A tryptophan, set in a loop between a lysine and a proline, is the landmark of this site on a DUF2388 domain-containing protein from Gammaproteobacteria. The binder is an antibody Fv. All structures here are modelled, and every effect on binding is an estimate that no experiment has tested.

Target sequence: MRRFALAAALLMFSAATYAYEWPLGIPSDAKSQYFILEIGGKWPGRTVITKRTGADGTNYSKRFYDCLNGSMKYLGNGATLYDMARSKPDQDMAPVAPRSVADYVGREACKR

Starting design: VH: QITLKESGPTLVKPTQTLTLTCTVSGFSVAIRSVHWIRQPPGKALEWLGVIDRFDNTNYNAAFMSRLTITKDNSKNQVVLTMNNMDPVDTATYYCARTGKGIWYFAYWGQGTLVTVSS VL: DIQMTQSPSSLSASVGDRVTITCKASQDIDDDLAWYQQKPGKAPKLLIYDASNRLTGVPDRFSGSGYGTDFTFTISSLQPEDIATYFCQQLSEYSMTFGQGTKLEIK

Co-folded model of the target and the binder:
């Protein structure tokens, strides 16, 4: 994994407030509401923080995308932004499955 | 075995539109990005642009006004279209792919020389 | 737009010599730099990525180093088959720029 993404993971998200949330329609999980909270990193290595709300509660996820190789890994997950920042990142990149949540999120993260 | 191959005209007249097709095998353009890169005779390589799995395109600013990259996932092909060709656009044109897990070009087509002249 | 200045533009050395080629970026690019070998009539061959990592199958005599703006490519003991032009290539946000190349010849 690029050293840039690992350094970002160590910053910890102690400040949990975002000025704006982008709604994101995800056909493969239409019963949940998804919002993009942040797109970061430097193309072609992008990070994205999402908020998912559904019947089972709220989950925050931080993902790292390789926009050129079509792969991603989680940098964090949790019921709060604080829990997400403290969770352990994935060690390895994995291919993005077509029509998955990660596929739709990656499409937004890898836009110009 | 990963391969890329460029095909299209080798002679184009000034002002005409160039269309080149990159046909790939050993991987899917539905999964991986494909780039176009050219090299004028005796000069440095010039990155032209890329199309990724999401159909996002990124172009070199110097060419973006006359450059379009598209793809056809079912044919495993990526197409470069470049408008208003000029003799200075004479170059060998390559399609290329990055290596696994890296952002640099480990796989190249053989290249095709395109000459722009009257 | 980031410019890559490569030096020298040509170099002549003997088999067994240590060869050093440099690239300088006009802006800080961290370690987002690669080195390629290109022989006449052929596509470039990637040797080094992320400034210092050898691609699998690349001989140990090829190495790279640097961070920020100044980058060095070294052939520790020149072999006859190393006759080629060598290029650096930077990656930055939506920009990929190649150096103009160093033509390497054997004395």
């Amino acid at each position: 994994m690029r050293r840039f993404a690992l350094a970002a993971a160590l910053l910890m998200f102690s400040a949990a407030t975002y000025a704006y949330e982008w709604p994101l329609g995800i056909p493969s999980d239409a019963k949940s509401q998804y919002f993009i909270l942040e797109i970061g990193g430097k193309w072609p290595g992008r990070t994205v923080i999402t908020k998912r709300t559904g019947a089972d509660g709220t989950n925050y996820s931080k993902r790292f995308y390789d926009c050129l190789n079509g792969s991603m890994k989680y940098l964090g997950n949790g019921a709060t932004l604080y829990d997400m920042a403290r969770s352990k990142p994935d060690q390895d990149m994995a291919p993005v499955a077509p029509r998955s949540v990660a596929d739709y999120v990656g499409r937004e993260a890898c836009k110009r | 075995q990963i391969t890329l191959k460029e095909s299209g005209p080798t002679l184009v007249k000034p002002t005409q539109t160039l269309t080149l097709t990159c046909t790939v095998s050993g991987f899917s353009v539905a999964i991986r990005s494909v780039h176009w890169i050219r090299q004028p005779p005796g000069k440095a390589l010039e990155w032209l642009g890329v199309i990724d799995r999401f159909d996002n395109t990124n172009y070199n600013a110097a060419f973006m006004s006359r450059l379009t990259i598209t793809k056809d996932n079912s044919k495993n092909q990526v197409v470069l279209t470049m408008n208003n060709m000029d003799p200075v656009d004479t170059a060998t044109y390559y399609c290329a792919r990055t290596g696994k897990g890296i952002w640099y070009f480990a796989y190249w087509g053989q290249g095709t020389l395109v000459t722009v002249s009257s | 737009d980031i410019q890559m200045t490569q030096s020298p533009s040509s170099l002549s050395a003997s088999v067994g010599d240590r060869v050093t080629i440099t690239c300088k970026a006009s802006q800080d690019i961290d370690d987002d730099l690669a080195w390629y070998q290109q022989k006449p009539g052929k596509a470039p061959k990637l040797l080094i990525y992320d400034a210092s990592n050898r691609l699998t199958g690349v001989p140990d005599r090829f190495s790279g180093s640097g961070y920020g703006t100044d980058f060095t490519f070294t052939i520790s003991s020149l072999q006859p088959e190393d006759i080629a032009t060598y290029f650096c290539q930077q990656l930055s946000e939506y920009s990929m720029t190649f150096g103009q190349g160093t033509k390497l010849e054997i004395k």

Binder residues carry H: for the heavy chain or L: for the light, numbered sequentially along each, while unprefixed residues belong to the target. The landmark, Trp43, initially lies against both chains. Heavy-chain loops also cover the stretch from Phe64 to Asn69 and a helix bearing Asp103, Gly106, Arg107 and Cys110. Each round builds on the running best, initially the starting design, and is compared with it.

Problem: What does H:p.Arg53Lys/L:p.Glu93Gly do in CDR-H2 and CDR-L3?

Solution: The predicted effect is negative, and the pair is dropped. Lysine preserves the hydrogen bond from H:Arg53 to the Val96 backbone but, despite its charge, loses the salt bridge to Asp103. Glycine gives up the salt bridge from L:Glu93 to Arg46. Either loss could be responsible.

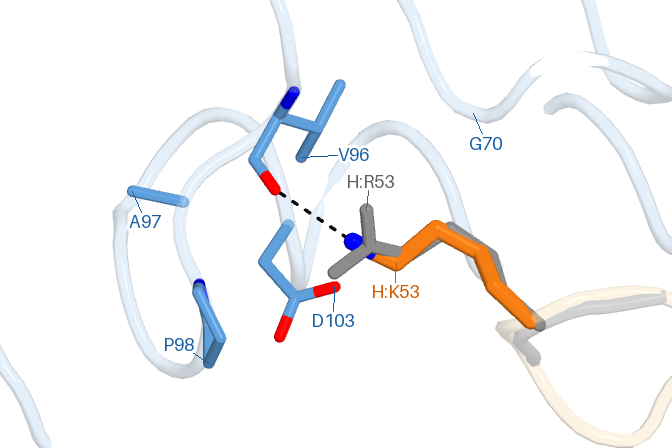
H:p.Arg53Lys near Gly70, Val96 and Asp103, with the old side chain gray, the new one orange and target residues blue. Dashes in these pictures mark polar contacts in a single prediction; some don't hold up in repeat predictions, and the text doesn't count them.

Problem: How does H:p.Trp103Gln fare in CDR-H3?

Solution: It is expected to hurt badly. The tryptophan rests against Pro44, Gly45, Phe64, Asp66 and Leu68 and hydrogen-bonds to Asp66. Glutamine can also donate a hydrogen bond but probably cannot replace that broad ring surface. The variant cannot be placed reliably, so its contacts are unknown.

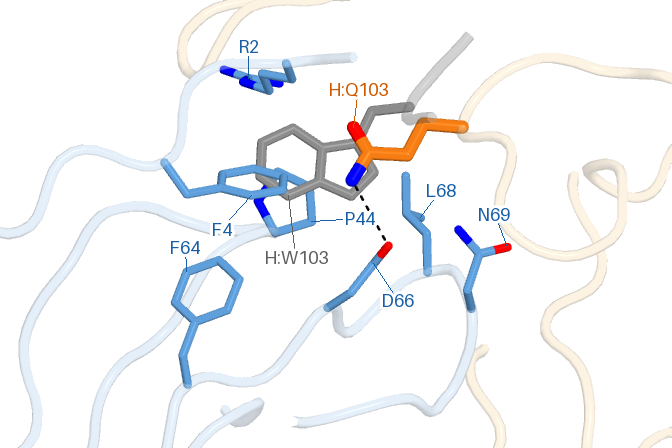
H:p.Trp103Gln with Pro44, Phe64, Asp66 and Leu68.

Problem: What follows from threonines in CDR-H2 and CDR-L3, H:p.Phe54Thr/L:p.Glu93Thr?

Solution: The design is far less likely to bind, by the model. H:Phe54 spreads over Asp103, Gly106, Arg107 and Cys110, whereas threonine meets only Arg107, and neighbouring H:Arg53 loses its hydrogen bond to Val96. L:Thr93 merely grazes Lys42 and Trp43, with no salt bridge to Arg46. Both mutations may contribute.

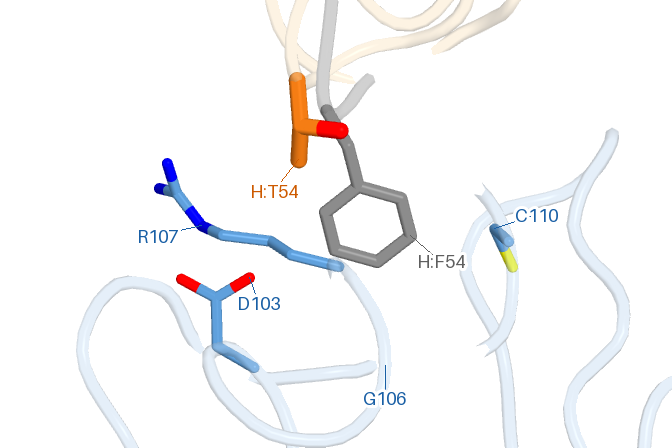
H:p.Phe54Thr beside Asp103, Gly106, Arg107 and Cys110.

Problem: How does H:p.Gly101Ser/L:p.Glu93Trp, in the third CDR of each chain, compare?

Solution: The predicted effect is strongly negative. H:Gly101 only brushes Arg2 and Asn69, but glycine permits backbone shapes that serine may strain. Tryptophan, meanwhile, lacks the charge that pairs L:Glu93 with Arg46. With no dependable structure for the variant, the cause stays open.

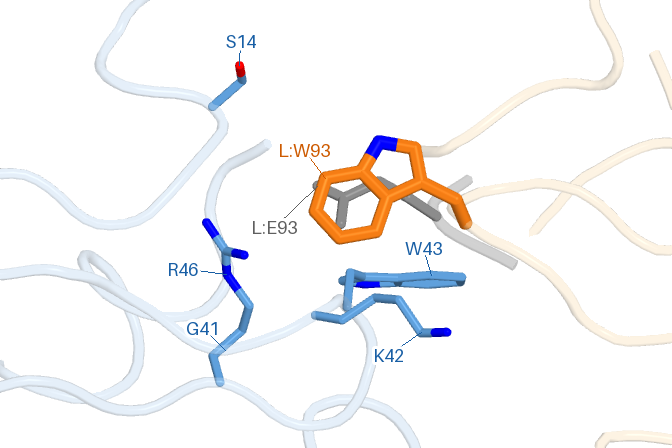
L:p.Glu93Trp near Lys42, Trp43 and Arg46.

Problem: What happens with H:p.Phe54Val alone?

Solution: It is predicted to be harmful. Like threonine, valine reaches only Arg107, and the bond from H:Arg53 to Val96 disappears again. A new hydrogen bond from L:Tyr94 to the Arg112 backbone does not compensate. Hydrophobicity alone seems insufficient: Gly106 has no side chain, which probably leaves a patch of helix suited to a flat ring.

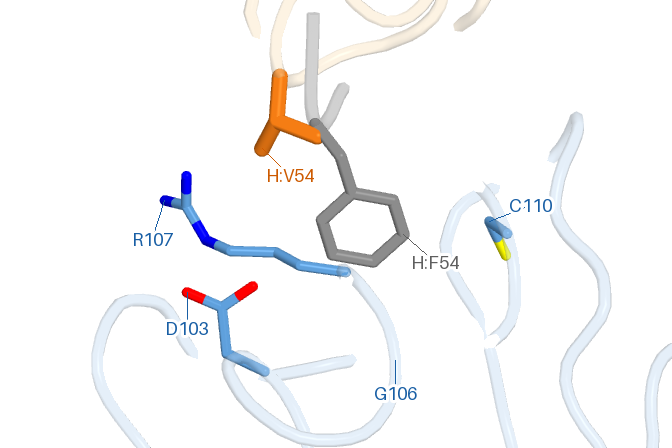
H:p.Phe54Val with Asp103, Gly106, Arg107 and Cys110.

Problem: What comes of H:p.Asn58Ser/H:p.Gly99Phe, in CDR-H2 and CDR-H3?

Solution: This pair is expected to hurt greatly. H:Asn58 leans on Trp43, while serine instead hydrogen-bonds to Arg112. H:Phe99 turns a faint contact with Asn69 into a hydrogen bond through its backbone. The light chain gains a salt bridge to Lys42 and hydrogen bonds to Arg112, but L:Tyr94 stops packing against Trp43 and Arg112. Uncovering Trp43 may outweigh the gains, though the contacts do not fully explain so large a drop.

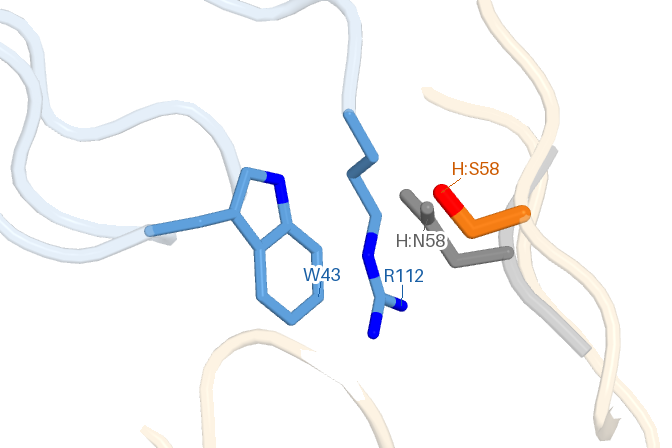
H:p.Asn58Ser beside Trp43 and Arg112.

Problem: Does L:p.Glu93Trp/L:p.Tyr94Ile, at adjacent CDR-L3 positions, help or hurt?

Solution: By the model, binding becomes less likely. L:Trp93 trades the Arg46 salt bridge for packing against Lys42 and Trp43. Isoleucine keeps the tyrosine's contact with Arg112 but not with Trp43. The new contacts, including heavy-chain ones to Arg107 and Arg112, apparently fail to repay these losses.

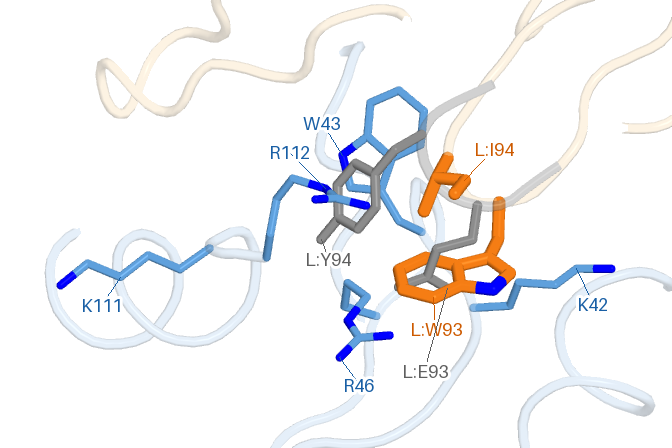
L:p.Glu93Trp/L:p.Tyr94Ile among Lys42, Trp43, Arg46 and Arg112.

Problem: What is the effect of H:p.Asp52Val/H:p.Gly99His, in CDR-H2 and CDR-H3?

Solution: It is predicted to be very harmful. H:Asp52 only skims Cys67 and Cys110, as H:Gly99 does Asn69, so the old contacts explain little, and the variant's placement is uncertain. These residues may support loop shape. Both rounds that enlarge H:Gly99 fare poorly, but neither isolates it.

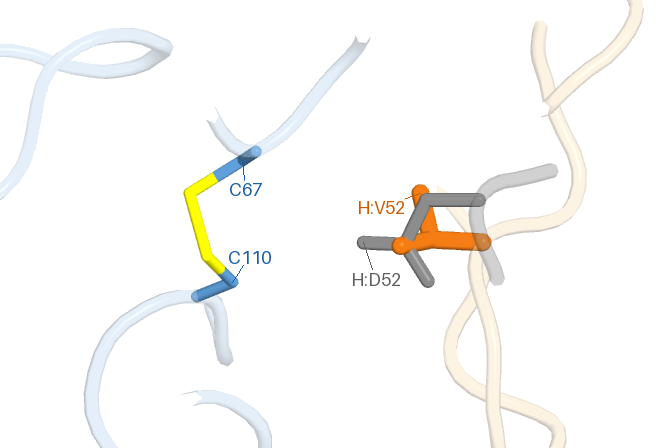
H:p.Asp52Val near Cys67 and Cys110, overlaid on the earlier design's pose.

Problem: How does the design respond to H:p.Trp103Tyr/L:p.Asp31Asn, in CDR-H3 and CDR-L1?

Solution: The predicted effect is sharply negative. Tyrosine still touches Pro44, Asp66 and Leu68, but loses Gly45, Phe64 and the hydrogen bond to Asp66. Neither L:Asp31 nor its replacement contacts the target consistently, so the tyrosine is the likelier cause. This spot seems to need the width and ring NH of tryptophan.

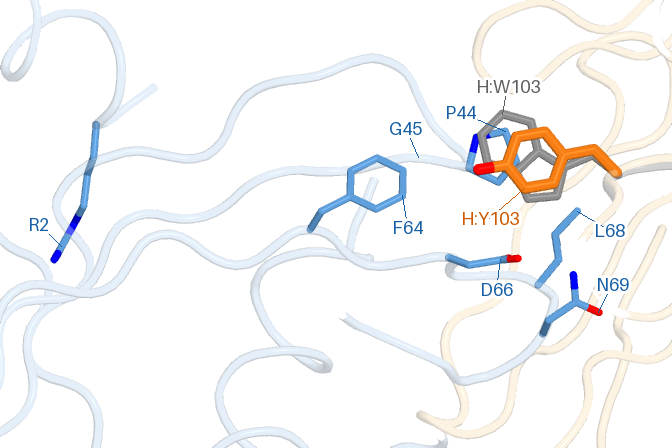
H:p.Trp103Tyr with Pro44, Gly45, Phe64, Asp66 and Leu68.

Problem: What does L:p.Ser92Phe do in CDR-L3?

Solution: It is predicted to be harmless, with no clear benefit, so the starting design remains the running best. Serine hardly reaches Trp43, whereas phenylalanine settles against Lys42, and L:Asp32 gains a salt bridge to that lysine. The contacts do not explain why these additions leave the outcome about level.

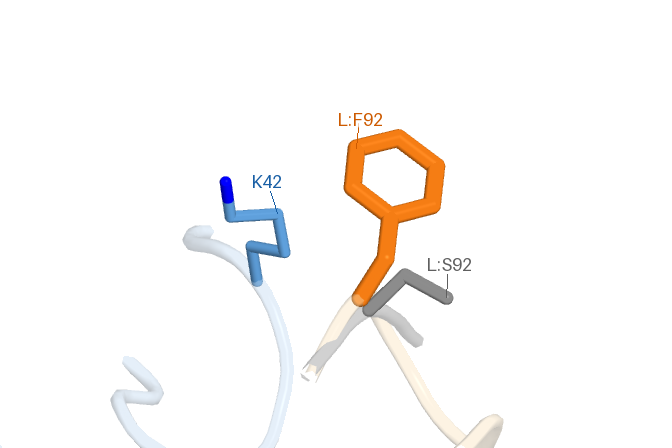
L:p.Ser92Phe beside Lys42.

Problem: What if that mutation comes with one in CDR-H2, as H:p.Asn56Tyr/L:p.Ser92Phe?

Solution: The pair is expected to help, and both mutations enter the running best. H:Asn56 hydrogen-bonds to the Cys110 backbone and touches Lys111. Tyrosine bonds instead to the Arg107 backbone and lies along Arg107, Cys110 and Lys111, where the long stems of arginine and lysine can support a ring. L:Phe92 repeats its earlier contacts and is neutral alone, so the gain probably comes from the tyrosine, though the two may cooperate.

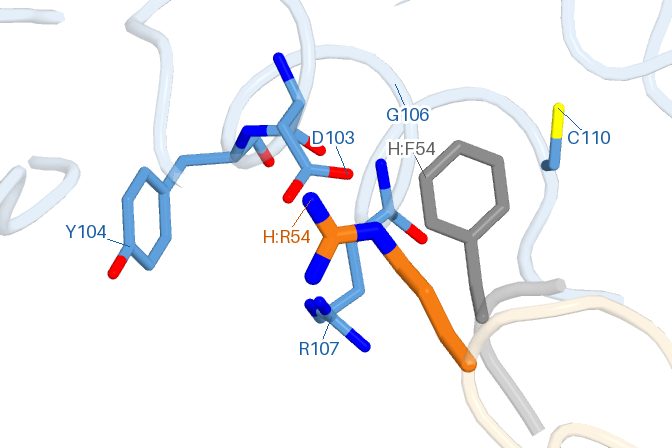
H:p.Phe54Arg near Asp103, Gly106, Arg107 and Cys110, overlaid on the earlier design's pose.

Problem: What about H:p.Phe54Arg, a round that comes just before that pair and so builds on the starting design?

Solution: Binding is far less likely, by the model, and the mutation is dropped. A flexible, charged chain replaces the ring on the helix. It could pair with Asp103, but may be repelled by Arg107; no trustworthy complex emerges to settle this. The running best carries H:Tyr56 and L:Phe92 onward.

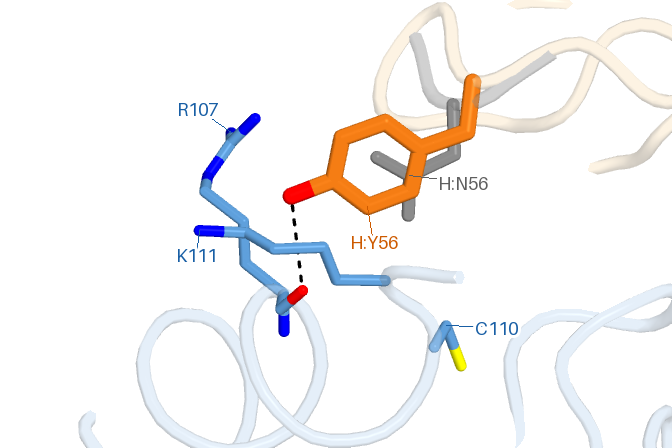
H:p.Asn56Tyr alongside Arg107, Cys110 and Lys111.

Problem: How does an acidic side chain, H:p.Phe54Glu, fare?

Solution: It is predicted to be severely harmful. In the running best the ring covers Gly106, Arg107 and Cys110, while the glutamate variant has no reliable placement. With either charge disfavoured, lost nonpolar packing is the simplest inference.

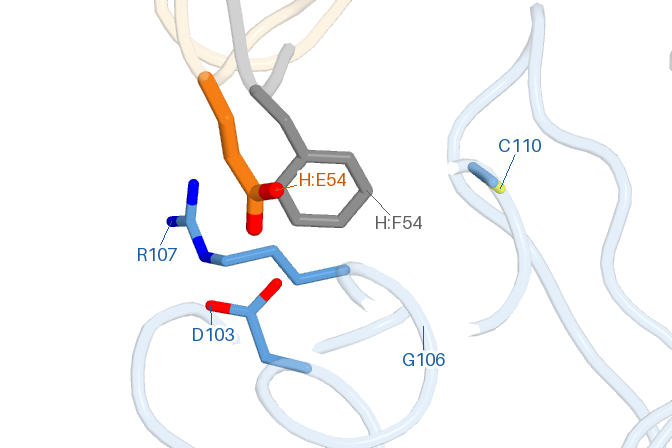
H:p.Phe54Glu near Asp103, Gly106, Arg107 and Cys110, superimposed on the earlier design's pose.

Problem: What results from H:p.Ser33Leu/H:p.Tyr56Glu, in CDR-H1 and CDR-H2?

Solution: These mutations are expected to hurt a great deal. H:Ser33 sits close against Leu68, hydrogen-bonded to its backbone, where leucine may not fit. Glutamate removes the ring lying along Arg107, Cys110 and Lys111. The modelled complex is too uncertain to assign blame.

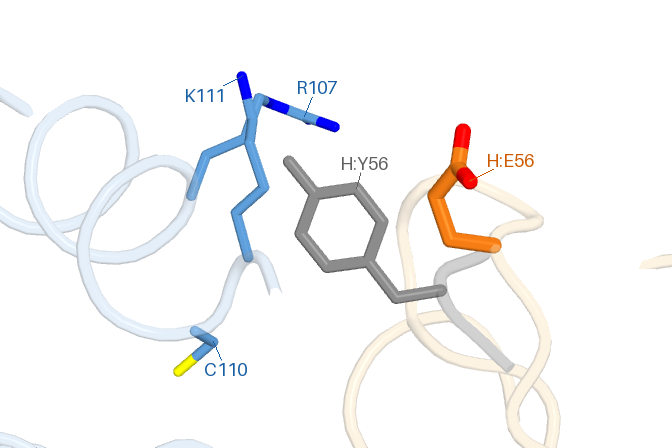
H:p.Tyr56Glu with Arg107, Cys110 and Lys111, overlaid on the earlier design's pose.

Problem: What does H:p.Arg32Gln change in CDR-H1?

Solution: The predicted effect is positive, and the mutation is kept. Glutamine retains the arginine's packing and hydrogen bond with Asn69 and adds a bond to the Leu68 backbone. H:Ile31 also gains contact with Gly70, and L:Leu91 with Trp43. A shorter, neutral side chain may let the antibody seat more closely.

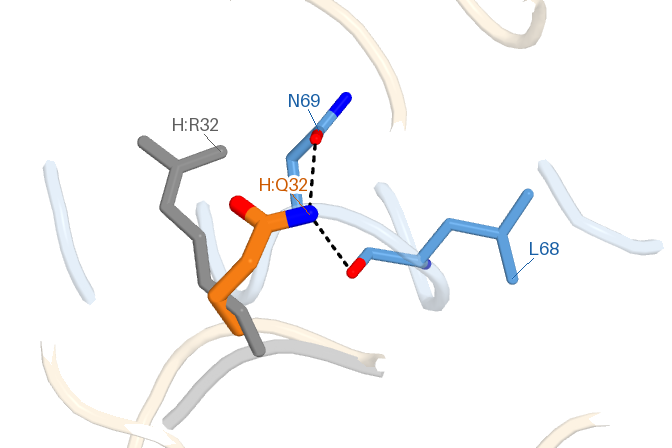
H:p.Arg32Gln beside Leu68 and Asn69.

The best design overall carries H:p.Arg32Gln/H:p.Asn56Tyr/L:p.Ser92Phe. By the model, it is far more likely to bind than the start, and its interface is confidently predicted.

Final design: VH: QITLKESGPTLVKPTQTLTLTCTVSGFSVAIQSVHWIRQPPGKALEWLGVIDRFDYTNYNAAFMSRLTITKDNSKNQVVLTMNNMDPVDTATYYCARTGKGIWYFAYWGQGTLVTVSS VL: DIQMTQSPSSLSASVGDRVTITCKASQDIDDDLAWYQQKPGKAPKLLIYDASNRLTGVPDRFSGSGYGTDFTFTISSLQPEDIATYFCQQLFEYSMTFGQGTKLEIK

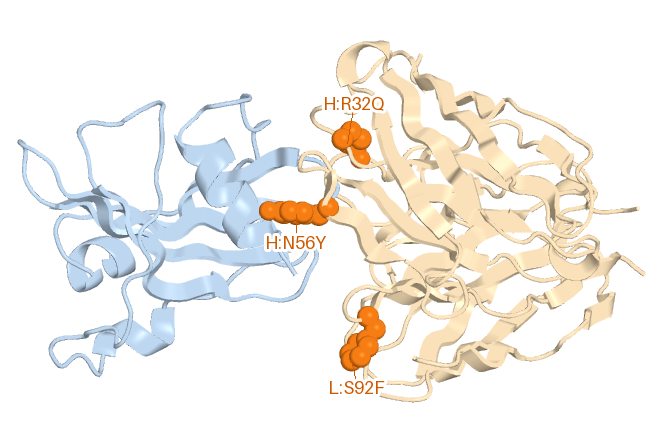
The whole final complex, with the target pale blue, the binder pale orange and side chains that differ from the start as orange spheres.

The predictions favour aromatic anchors: H:Trp103 against Pro44, Phe64, Asp66 and Leu68, and H:Phe54 and H:Tyr56 along the helix. They favour compact polar residues, H:Gln32 and H:Ser33, bonding to the Leu68 and Asn69 loop. Around these, the best model keeps L:Leu91 and L:Tyr94 on Trp43, pairs H:Arg53 with Asp103, and sets L:Asp30 and L:Asp32 against Lys42.

They disfavour small or charged replacements for H:Phe54 and smaller ones for H:Trp103. Changes at H:Asp52, H:Asn58, L:Glu93 or the CDR-H3 glycines also warrant caution, although that evidence comes only from paired mutations. Above all, the predictions favour adding contacts while keeping the existing aromatic packing intact.